# Substitutions in a minibinder designed against a Micrococcales HTH cro/C1-type protein

The starting design was a 78-residue minibinder with three helices. Its target was an HTH cro/C1-type domain-containing protein from Micrococcales, of which the sequence shown may be one domain.

Target: MERQTTAGEVLRRAREARRESLRQAAAQLEVAPSHLSRLERGEKSASKELLWRAARYYDLRPEDVGAQDVPEDIREILRAHPEIVWELRQRYGQ

Starting design: SEKLKERASEYLTEEEYRRFERKMKRIKKGYIEYKTKKLPPEERRKAEKKLRRKWPSIFDAILYLVIKELEKARRENQ

Structure prediction before any mutation:
Amino acid sequence: MERQTTAGEVLRRAREARRESLRQAAAQLEVAPSHLSRLERGEKSASKELLWRAARYYDLRPEDVGAQDVPEDIREILRAHPEIVWELRQRYGQ
Amino acid sequence: SEKLKERASEYLTEEEYRRFERKMKRIKKGYIEYKTKKLPPEERRKAEKKLRRKWPSIFDAILYLVIKELEKARRENQ
């Protein structure tokens, strides 16, 4: 029996594993501590941008926090600059 | 961020990271121009300032994706 862990629960566990207070994590995620608290408890939805910042900060996969879609500004940049991807392929024989 | 830069050192030499930084600096300039060039001058200045403040977050997001792609490629080549 497996339950789907919410994005808020993943964020809370990541914060607690690093022994950070809500205030410390909220500062890094650029949100108010009260807002982060409500997100972690599932009382509010996080924006796509916040979920991406959180995944990056906690070094989690985006899909683990429910942030599968790359933010539009990031997609726009990557689309305009395919050489970033091309260089990655060159390094590993792609 | 410093944590992400440290993680990047597992996959990129210092020279490769500096090259990535230089590329991102050029992209930043072009991206800001692209997003703001059709705005009135008054709105353009405000938009440029906002984008420059947001850029470190954009830089880190792209670096993070680069690292994740390199991690995947390394595992697949093992």

Nothing was tested in the laboratory: all structures and effects on binding are a model's predictions.

The binder's third helix supplied most of the contacts, lying against target Trp52, Arg56, Pro62, Ile74, Ile77, Ile84, Leu88 and Tyr92. Its second helix touched target Ile77, His81 and Ile84 and formed salt bridges with target Glu76, Glu87 and Arg91. The first helix reached target Asp59 and Arg91.

A script chose the substitutions, all in the binder. Each variant was made from and compared with the working design, meaning the best one up to that point.

## 1. Positions 4 and 60

Leucine 4 was changed to arginine and aspartate 60 to lysine. Leu4, in the first helix, had no stable contact, while Asp60, in the third, rested against target Arg56. The variant ranked about level with the starting design and was set aside. Both new side chains only grazed target Arg56, and placing positive charges near it carried no evident net cost.

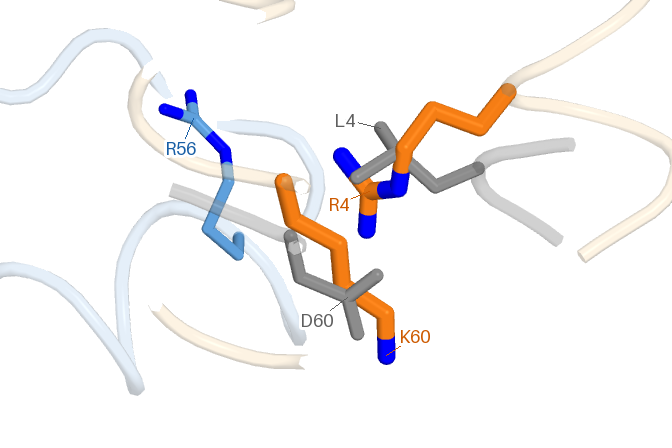
Leucine 4 to arginine and aspartate 60 to lysine near target Arg56, with old side chains in gray, new ones in orange and target residues in blue. These views use one predicted model apiece and draw its polar contacts as dashes; only those that persist from model to model count as bonds in the text.

## 2. Position 31

Tyrosine 31, a second-helix residue lying against target Ile77, was changed to leucine. Predicted binding was essentially unchanged, and tyrosine stayed. Leucine still touched target Ile77, although binder Trp55 no longer did. In this pose, an aliphatic side chain apparently served as well as the ring.

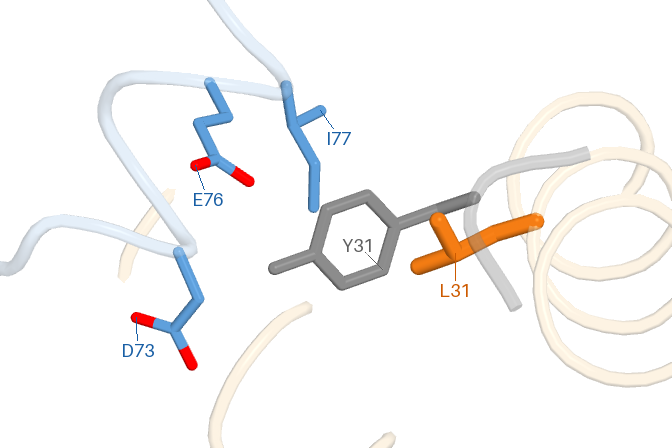
Tyrosine 31 to leucine, with target Asp73, Glu76 and Ile77.

## 3. Position 64

Tyrosine 64 in the third helix, which packed against target Trp52 and Pro62, was changed to alanine. This variant was predicted to bind worse and was dropped. Alanine made no lasting contact, probably because a methyl group cannot span the surface covered by an aromatic ring. A new hydrogen bond involving the backbone, between binder Glu69 and target Arg89, did not compensate.

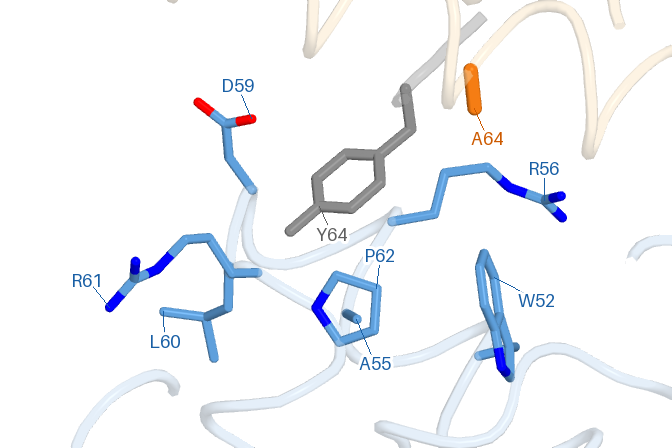
Tyrosine 64 to alanine, with target residues including Trp52, Arg56 and Pro62.

## 4. Position 16

Glutamate 16 in the second helix was changed to glutamine. The glutamate had lain against target Arg91 and formed a salt bridge with it. The substitution was computed to be neutral and was not kept. Gln16 only brushed target Arg91 and Tyr92, and binder Arg19 came close to the like-charged target Arg91. The salt bridge therefore seemed to contribute little.

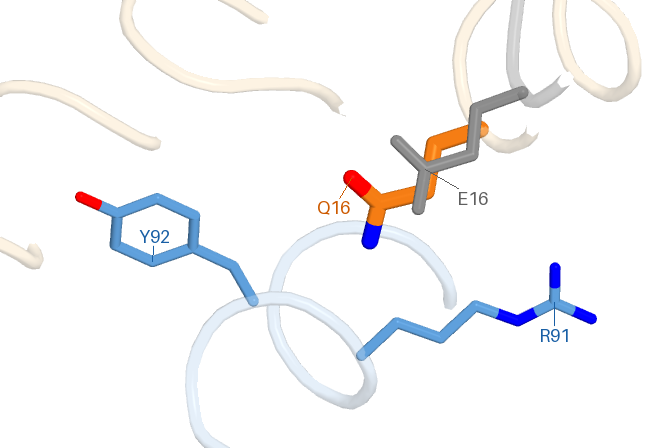
Glutamate 16 to glutamine, with target Arg91 and Tyr92.

## 5. Position 57

Serine 57, which hydrogen-bonded to target Arg56 from the third helix, was changed to tyrosine. The variant was predicted to bind better and became the working design. Tyr57 gave up that bond and packed against target Trp52, while binder Ile62 lost contact with target Ile74. Burying an aromatic ring against the tryptophan was plausibly worth more than a small polar contact.

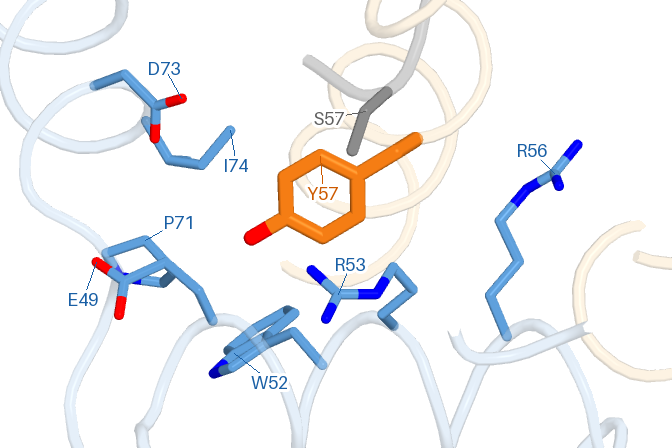
Serine 57 to tyrosine, with target residues including Glu49, Trp52, Arg53 and Arg56.

## 6. Position 69

Glutamate 69 in the third helix was changed to glutamine. In the working design it touched target Val85 and formed a salt bridge with target Arg89. The ranking hardly moved, and glutamate was retained. Gln69 still touched target Val85 and hydrogen-bonded to target Arg89, suggesting that a neutral polar group could stand in for the charge.

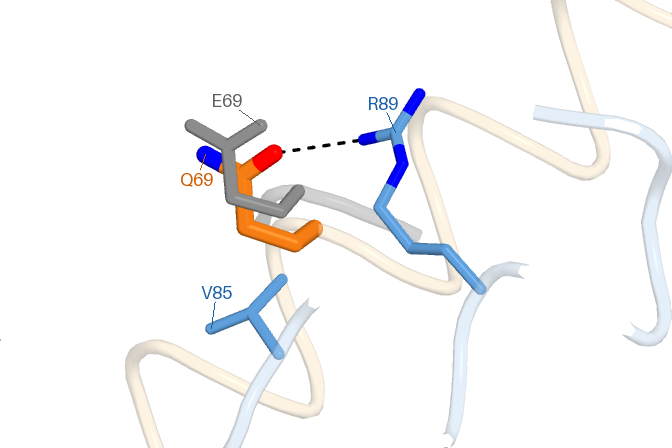
Glutamate 69 to glutamine, with target Val85 and Arg89.

## 7. Position 72

Lysine 72, a third-helix residue with no persistent target contact, was changed to tyrosine. The substitution was computed to be unfavorable and was discarded. Tyr72 scarcely reached target Arg89. Elsewhere, binder Ser1 and Lys3 lost their contacts with target Asp59, while binder Arg7 gained a salt bridge to it and binder Ile62 regained target Ile74. These mixed, distant shifts offered no clear explanation.

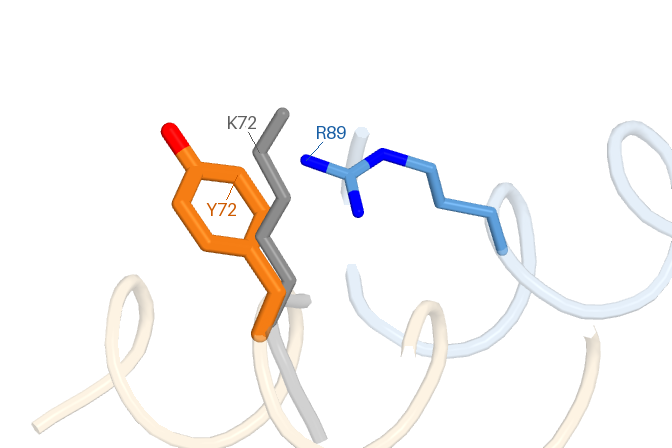
Lysine 72 to tyrosine near target Arg89, with the old binder laid onto the new pose.

## 8. Position 58

Isoleucine 58, which sat against target Ile74 in the binder's third helix, was changed to tryptophan. This variant ranked better and was carried forward. Trp58 covered both Asp73 and Ile74 of the target, and its broader ring probably buried more of that helix.

The binder's first helix also gained contacts: Glu2 made a backbone hydrogen bond with target Asp59, Lys3 met target Leu60, and Leu4 met target Pro62. These may have helped offset the loss of binder Lys54's salt bridge with target Asp73.

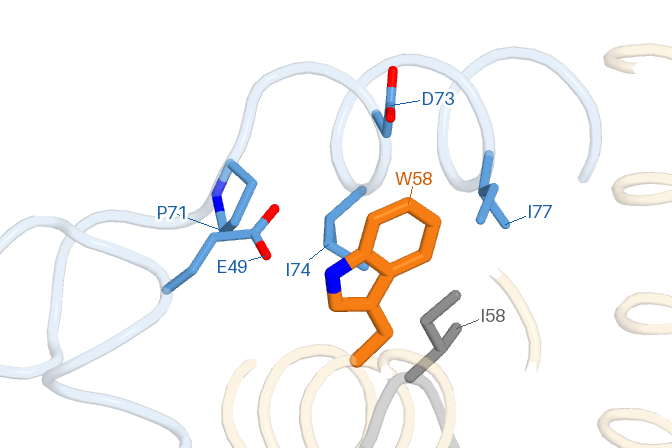
Isoleucine 58 to tryptophan, with target residues including Asp73, Ile74 and Ile77.

## 9. Position 4

Leucine 4, now resting on target Pro62, was changed to asparagine. The substitution was expected to reduce affinity, so leucine remained. Asn4 held no regular contact, and binder Tyr57 and Asp60 both came away from target Trp52. A short polar side chain was probably a poor partner for the proline ring. Arginine had been tolerated here in variant 1, but before Leu4 had any contact to lose.

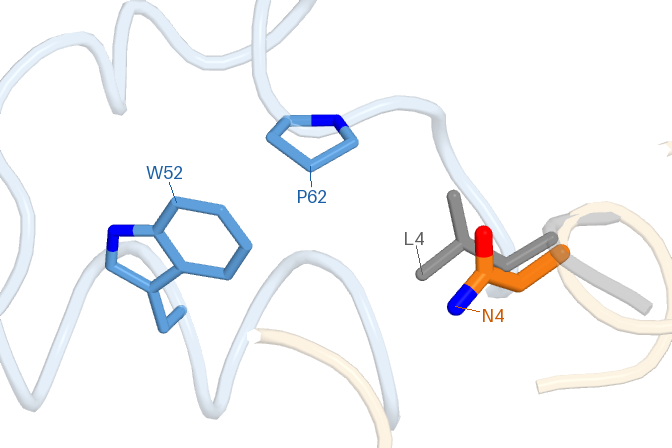
Leucine 4 to asparagine, with target Trp52 and Pro62.

## 10. Positions 3 and 23

Lysine 3 was changed to histidine and lysine 23 to leucine. Lys3 had touched Asp59 and Leu60 in a target loop, with a backbone hydrogen bond to Asp59. Lys23, in the second helix, had touched target Glu83. Together the substitutions were expected to enhance affinity, and both entered the working design.

His3 kept the backbone bond and lay against target Arg61. Leu23 touched target Ile84 as well as Glu83, a sensible pairing of nonpolar side chains. Binder Tyr57 also gained contact with target Glu49 and a hydrogen bond to target Arg53. Neither substitution was tested alone, so the gain could not be assigned to either.

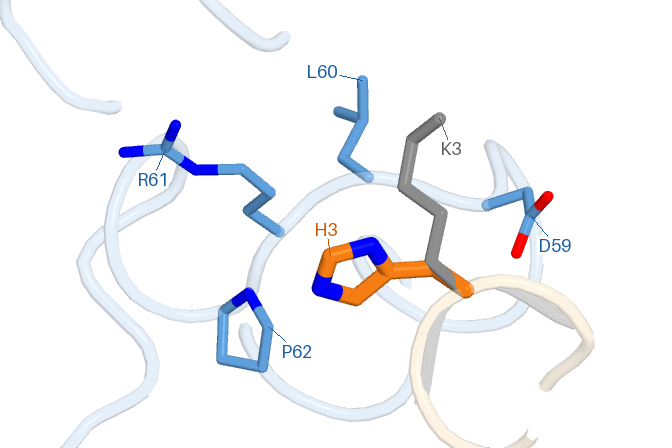
Lysine 3 to histidine, with target Asp59, Leu60, Arg61 and Pro62.

## 11. Positions 16 and 66

Glutamate 16 was changed to aspartate and valine 66 to serine. Glu16 had been paired with target Arg91, and Val66, in the third helix, had touched target Leu88. No appreciable change in binding was predicted, and the pair was not adopted. Asp16 touched target Arg91 without a salt bridge, and Ser66 only skimmed target Ile84, Val85 and Leu88. New contacts of binder Ile62 with target Ile77 and binder Leu70 with target Arg89 may have compensated.

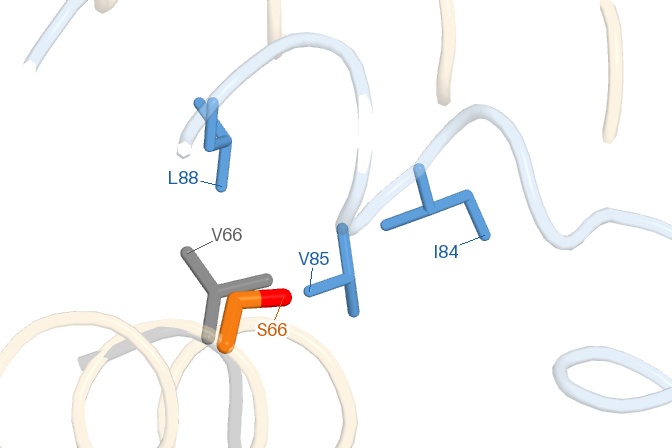
Valine 66 to serine, with target Ile84, Val85 and Leu88.

## 12. Position 21

Glutamate 21, a second-helix residue without a regular target partner, was changed to arginine. The variant ranked about the same as the working design, which was retained. Arg21 likewise stayed clear of the target, which probably explains why reversing the charge mattered so little.

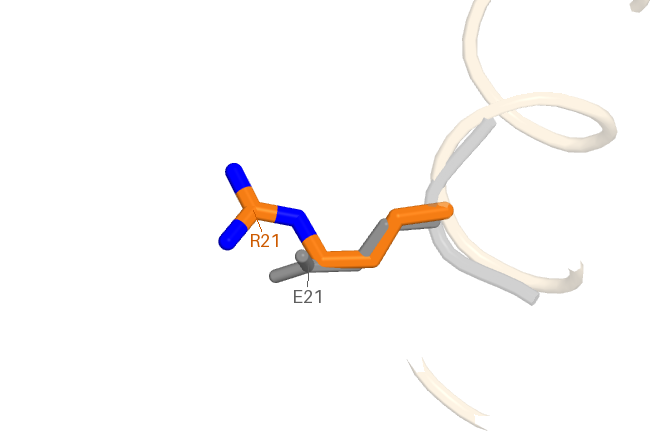
Glutamate 21 to arginine, with no target residue close enough to be drawn.

## 13. Position 62

Isoleucine 62 in the third helix, in contact with target Ile74 and Ile84, was changed to leucine. The exchange was computed to be neutral and was not carried forward. Leu62 touched target Ile74, Ile77 and Leu78. Binder Met24 picked up target Ile84, while binder Trp58 lost target Ile77. This hydrophobic patch seemed to accept either isomer by redistributing its contacts.

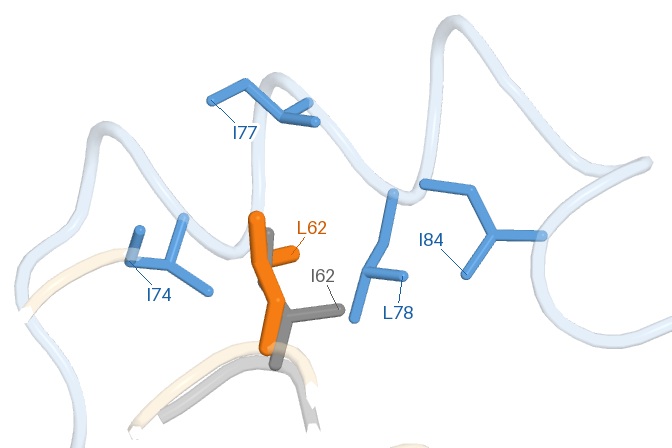
Isoleucine 62 to leucine, with target Ile74, Ile77, Leu78 and Ile84.

## 14. Position 20

Phenylalanine 20 in the second helix was changed to leucine. Its ring had made only glancing contact with target Ile84 and Leu88. Affinity was expected to stay much the same, and phenylalanine was kept. Leu20 just reached target Ile84, consistent with a marginal position where the ring added little.

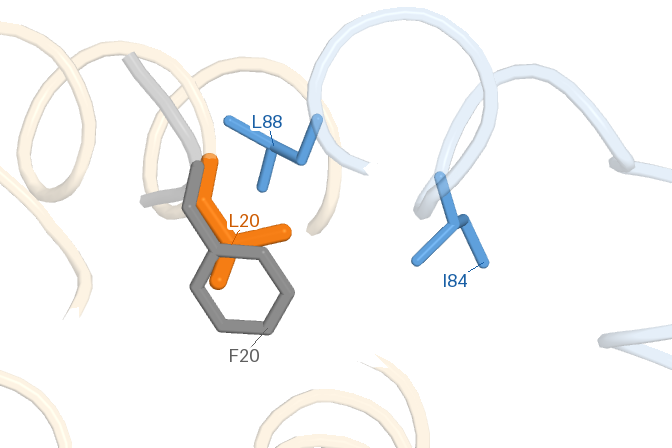
Phenylalanine 20 to leucine, with target Ile84 and Leu88.

## 15. Positions 7 and 70

Arginine 7 was changed to histidine and leucine 70 to phenylalanine. Arg7, in the first helix, had formed a salt bridge with target Glu63, and Leu70, in the third, had packed against target Leu88 and Tyr92. The double variant ranked worse and was dropped.

His7 had no stable contact, and binder Tyr64 also lost its packing and hydrogen bond with target Glu63. Phe70 kept target Leu88 but exchanged target Tyr92 for Arg89. Either the weakened hold on target Glu63 or the fit of the bulkier ring could have been responsible.

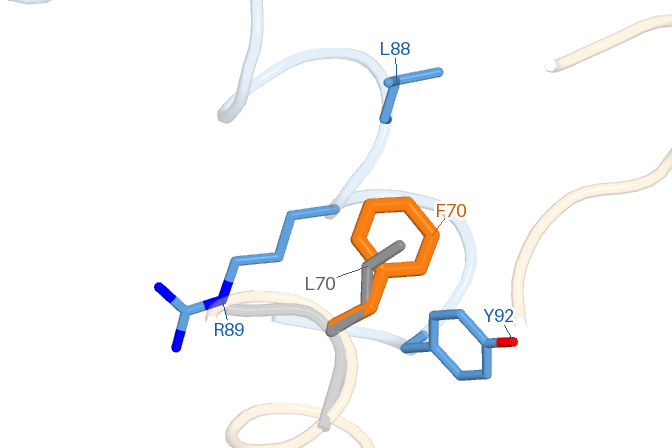
Leucine 70 to phenylalanine, with target Leu88, Arg89 and Tyr92.

## 16. Position 16

Glutamate 16, still bridged to target Arg91, was changed to aspartate, this time alone. The computed effect was negligible, and the working design stood. The shorter side chain lost the salt bridge and only lightly touched target Leu88 and Arg91. As in variants 4 and 11, this ion pair appeared dispensable.

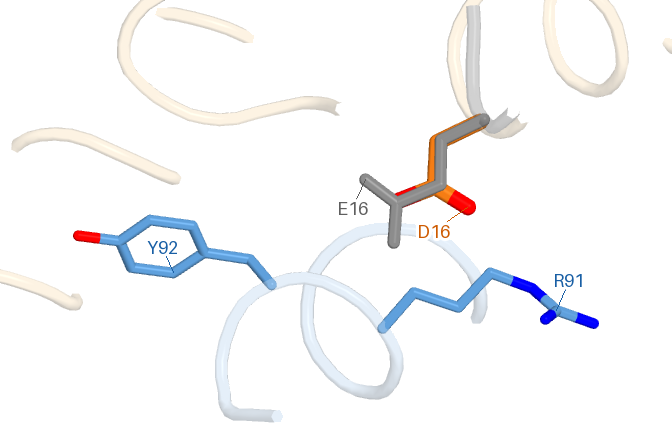
Glutamate 16 to aspartate, with target Arg91 and Tyr92.

## 17. Positions 3 and 58

Histidine 3 was changed to alanine and tryptophan 58 to threonine. His3 had touched target Arg61 and made a backbone hydrogen bond with target Asp59, while Trp58 had covered target Asp73, Ile74 and Ile77. The variant was predicted to bind far worse and was discarded.

Ala3 preserved the backbone bond but lay against target Asp59 instead of Arg61. Thr58 reached only target Ile74, and binder Tyr31 lost its hydrogen bonds to target Asp73 and Glu76. Given variant 8, removal of the tryptophan was a likely contributor, although its share could not be separated from that of position 3.

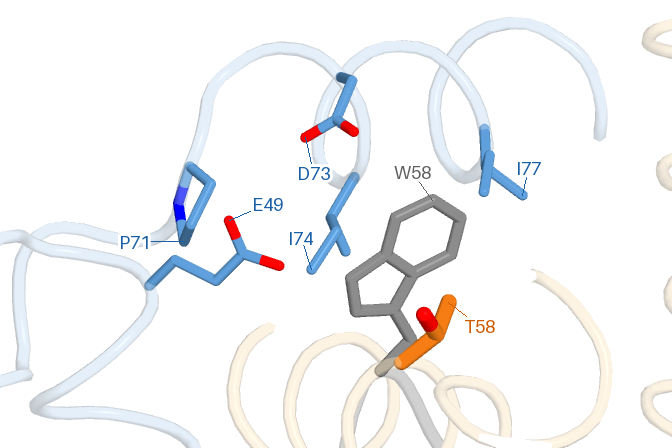
Tryptophan 58 to threonine, with target residues including Asp73, Ile74 and Ile77.

## 18. Position 31

Tyrosine 31 was changed to arginine. By now the tyrosine lay across target Asp73, Glu76 and Ile77 and hydrogen-bonded to both acids. The substitution was computed to be unfavorable, and tyrosine remained.

Arg31 kept target Ile77 and formed a salt bridge with target Glu76, but it lost target Asp73, and binder Lys35 lost its own bridge to that glutamate. The new ion pair thus seemed merely to replace an existing one. Leucine had been tolerated in variant 2, probably because the tyrosine had not yet acquired its hydrogen bonds.

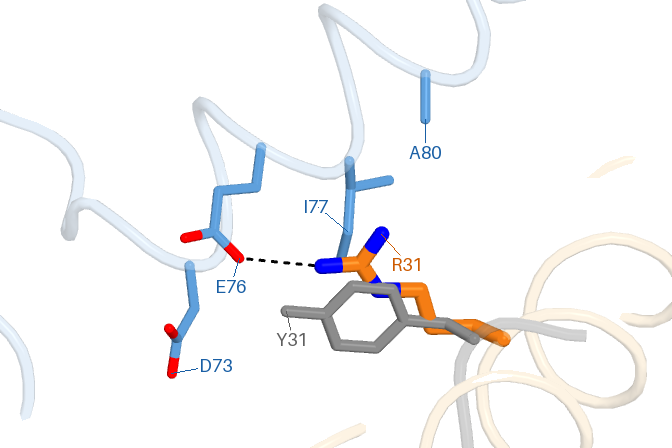
Tyrosine 31 to arginine, with target Asp73, Glu76, Ile77 and Ala80.

## 19. Position 76

Glutamate 76, near the end of the binder's third helix and only just touching target Arg89, was changed to arginine. The variant ranked level with the working design and was not adopted. The new arginine merely brushed target Gln94, suggesting a position too peripheral for charge to matter much.

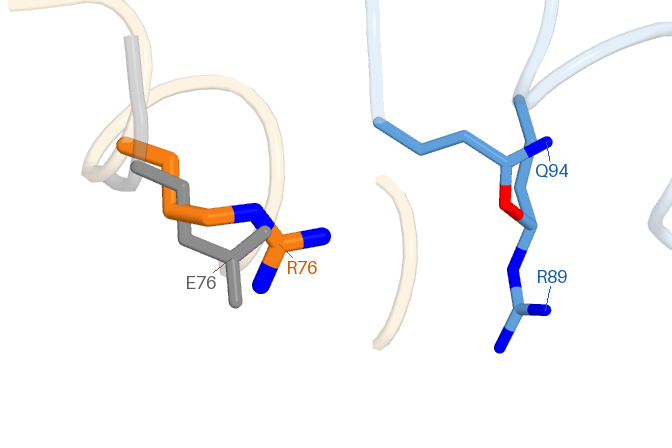
Binder glutamate 76 to arginine, with target Arg89 and Gln94.

## The final design and the target's preferences

The best design overall was variant 10, which ranked far better than the start and had a confidently predicted interface. It carried lysine 3 to histidine, lysine 23 to leucine, serine 57 to tyrosine and isoleucine 58 to tryptophan.

Final design: SEHLKERASEYLTEEEYRRFERLMKRIKKGYIEYKTKKLPPEERRKAEKKLRRKWPYWFDAILYLVIKELEKARRENQ

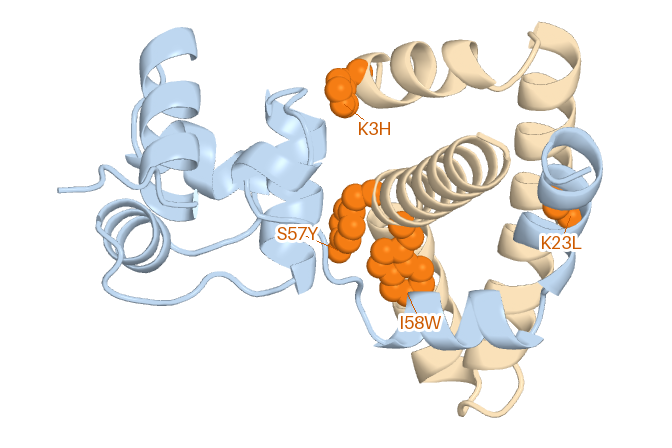
The whole final complex, with the target in pale blue, the binder in pale orange and side chains that differ from the start as orange spheres.

The predictions chiefly favored large aromatic side chains on the binder's third helix: Tyr57 and Tyr64 against target Trp52, and Trp58 across target Asp73, Ile74 and Ile77. Once these were in place, they also favored Tyr31, for combined packing and hydrogen bonding at target Asp73, Glu76 and Ile77, and a nonpolar Leu4 against target Pro62. Binder position 62 accepted isoleucine or leucine. Support for the binder's His3 with Leu23, and for keeping its Arg7 and Leu70, came only from paired substitutions.

Charge mattered little at binder positions 16, 21, 69 and 76, and salt bridges to target Arg89 and Arg91 appeared optional. The predictions argued against shrinking binder residue 64 or, less directly, 58, against asparagine at 4 and arginine at 31, and against tyrosine at 72, where the ring found almost no target surface to cover.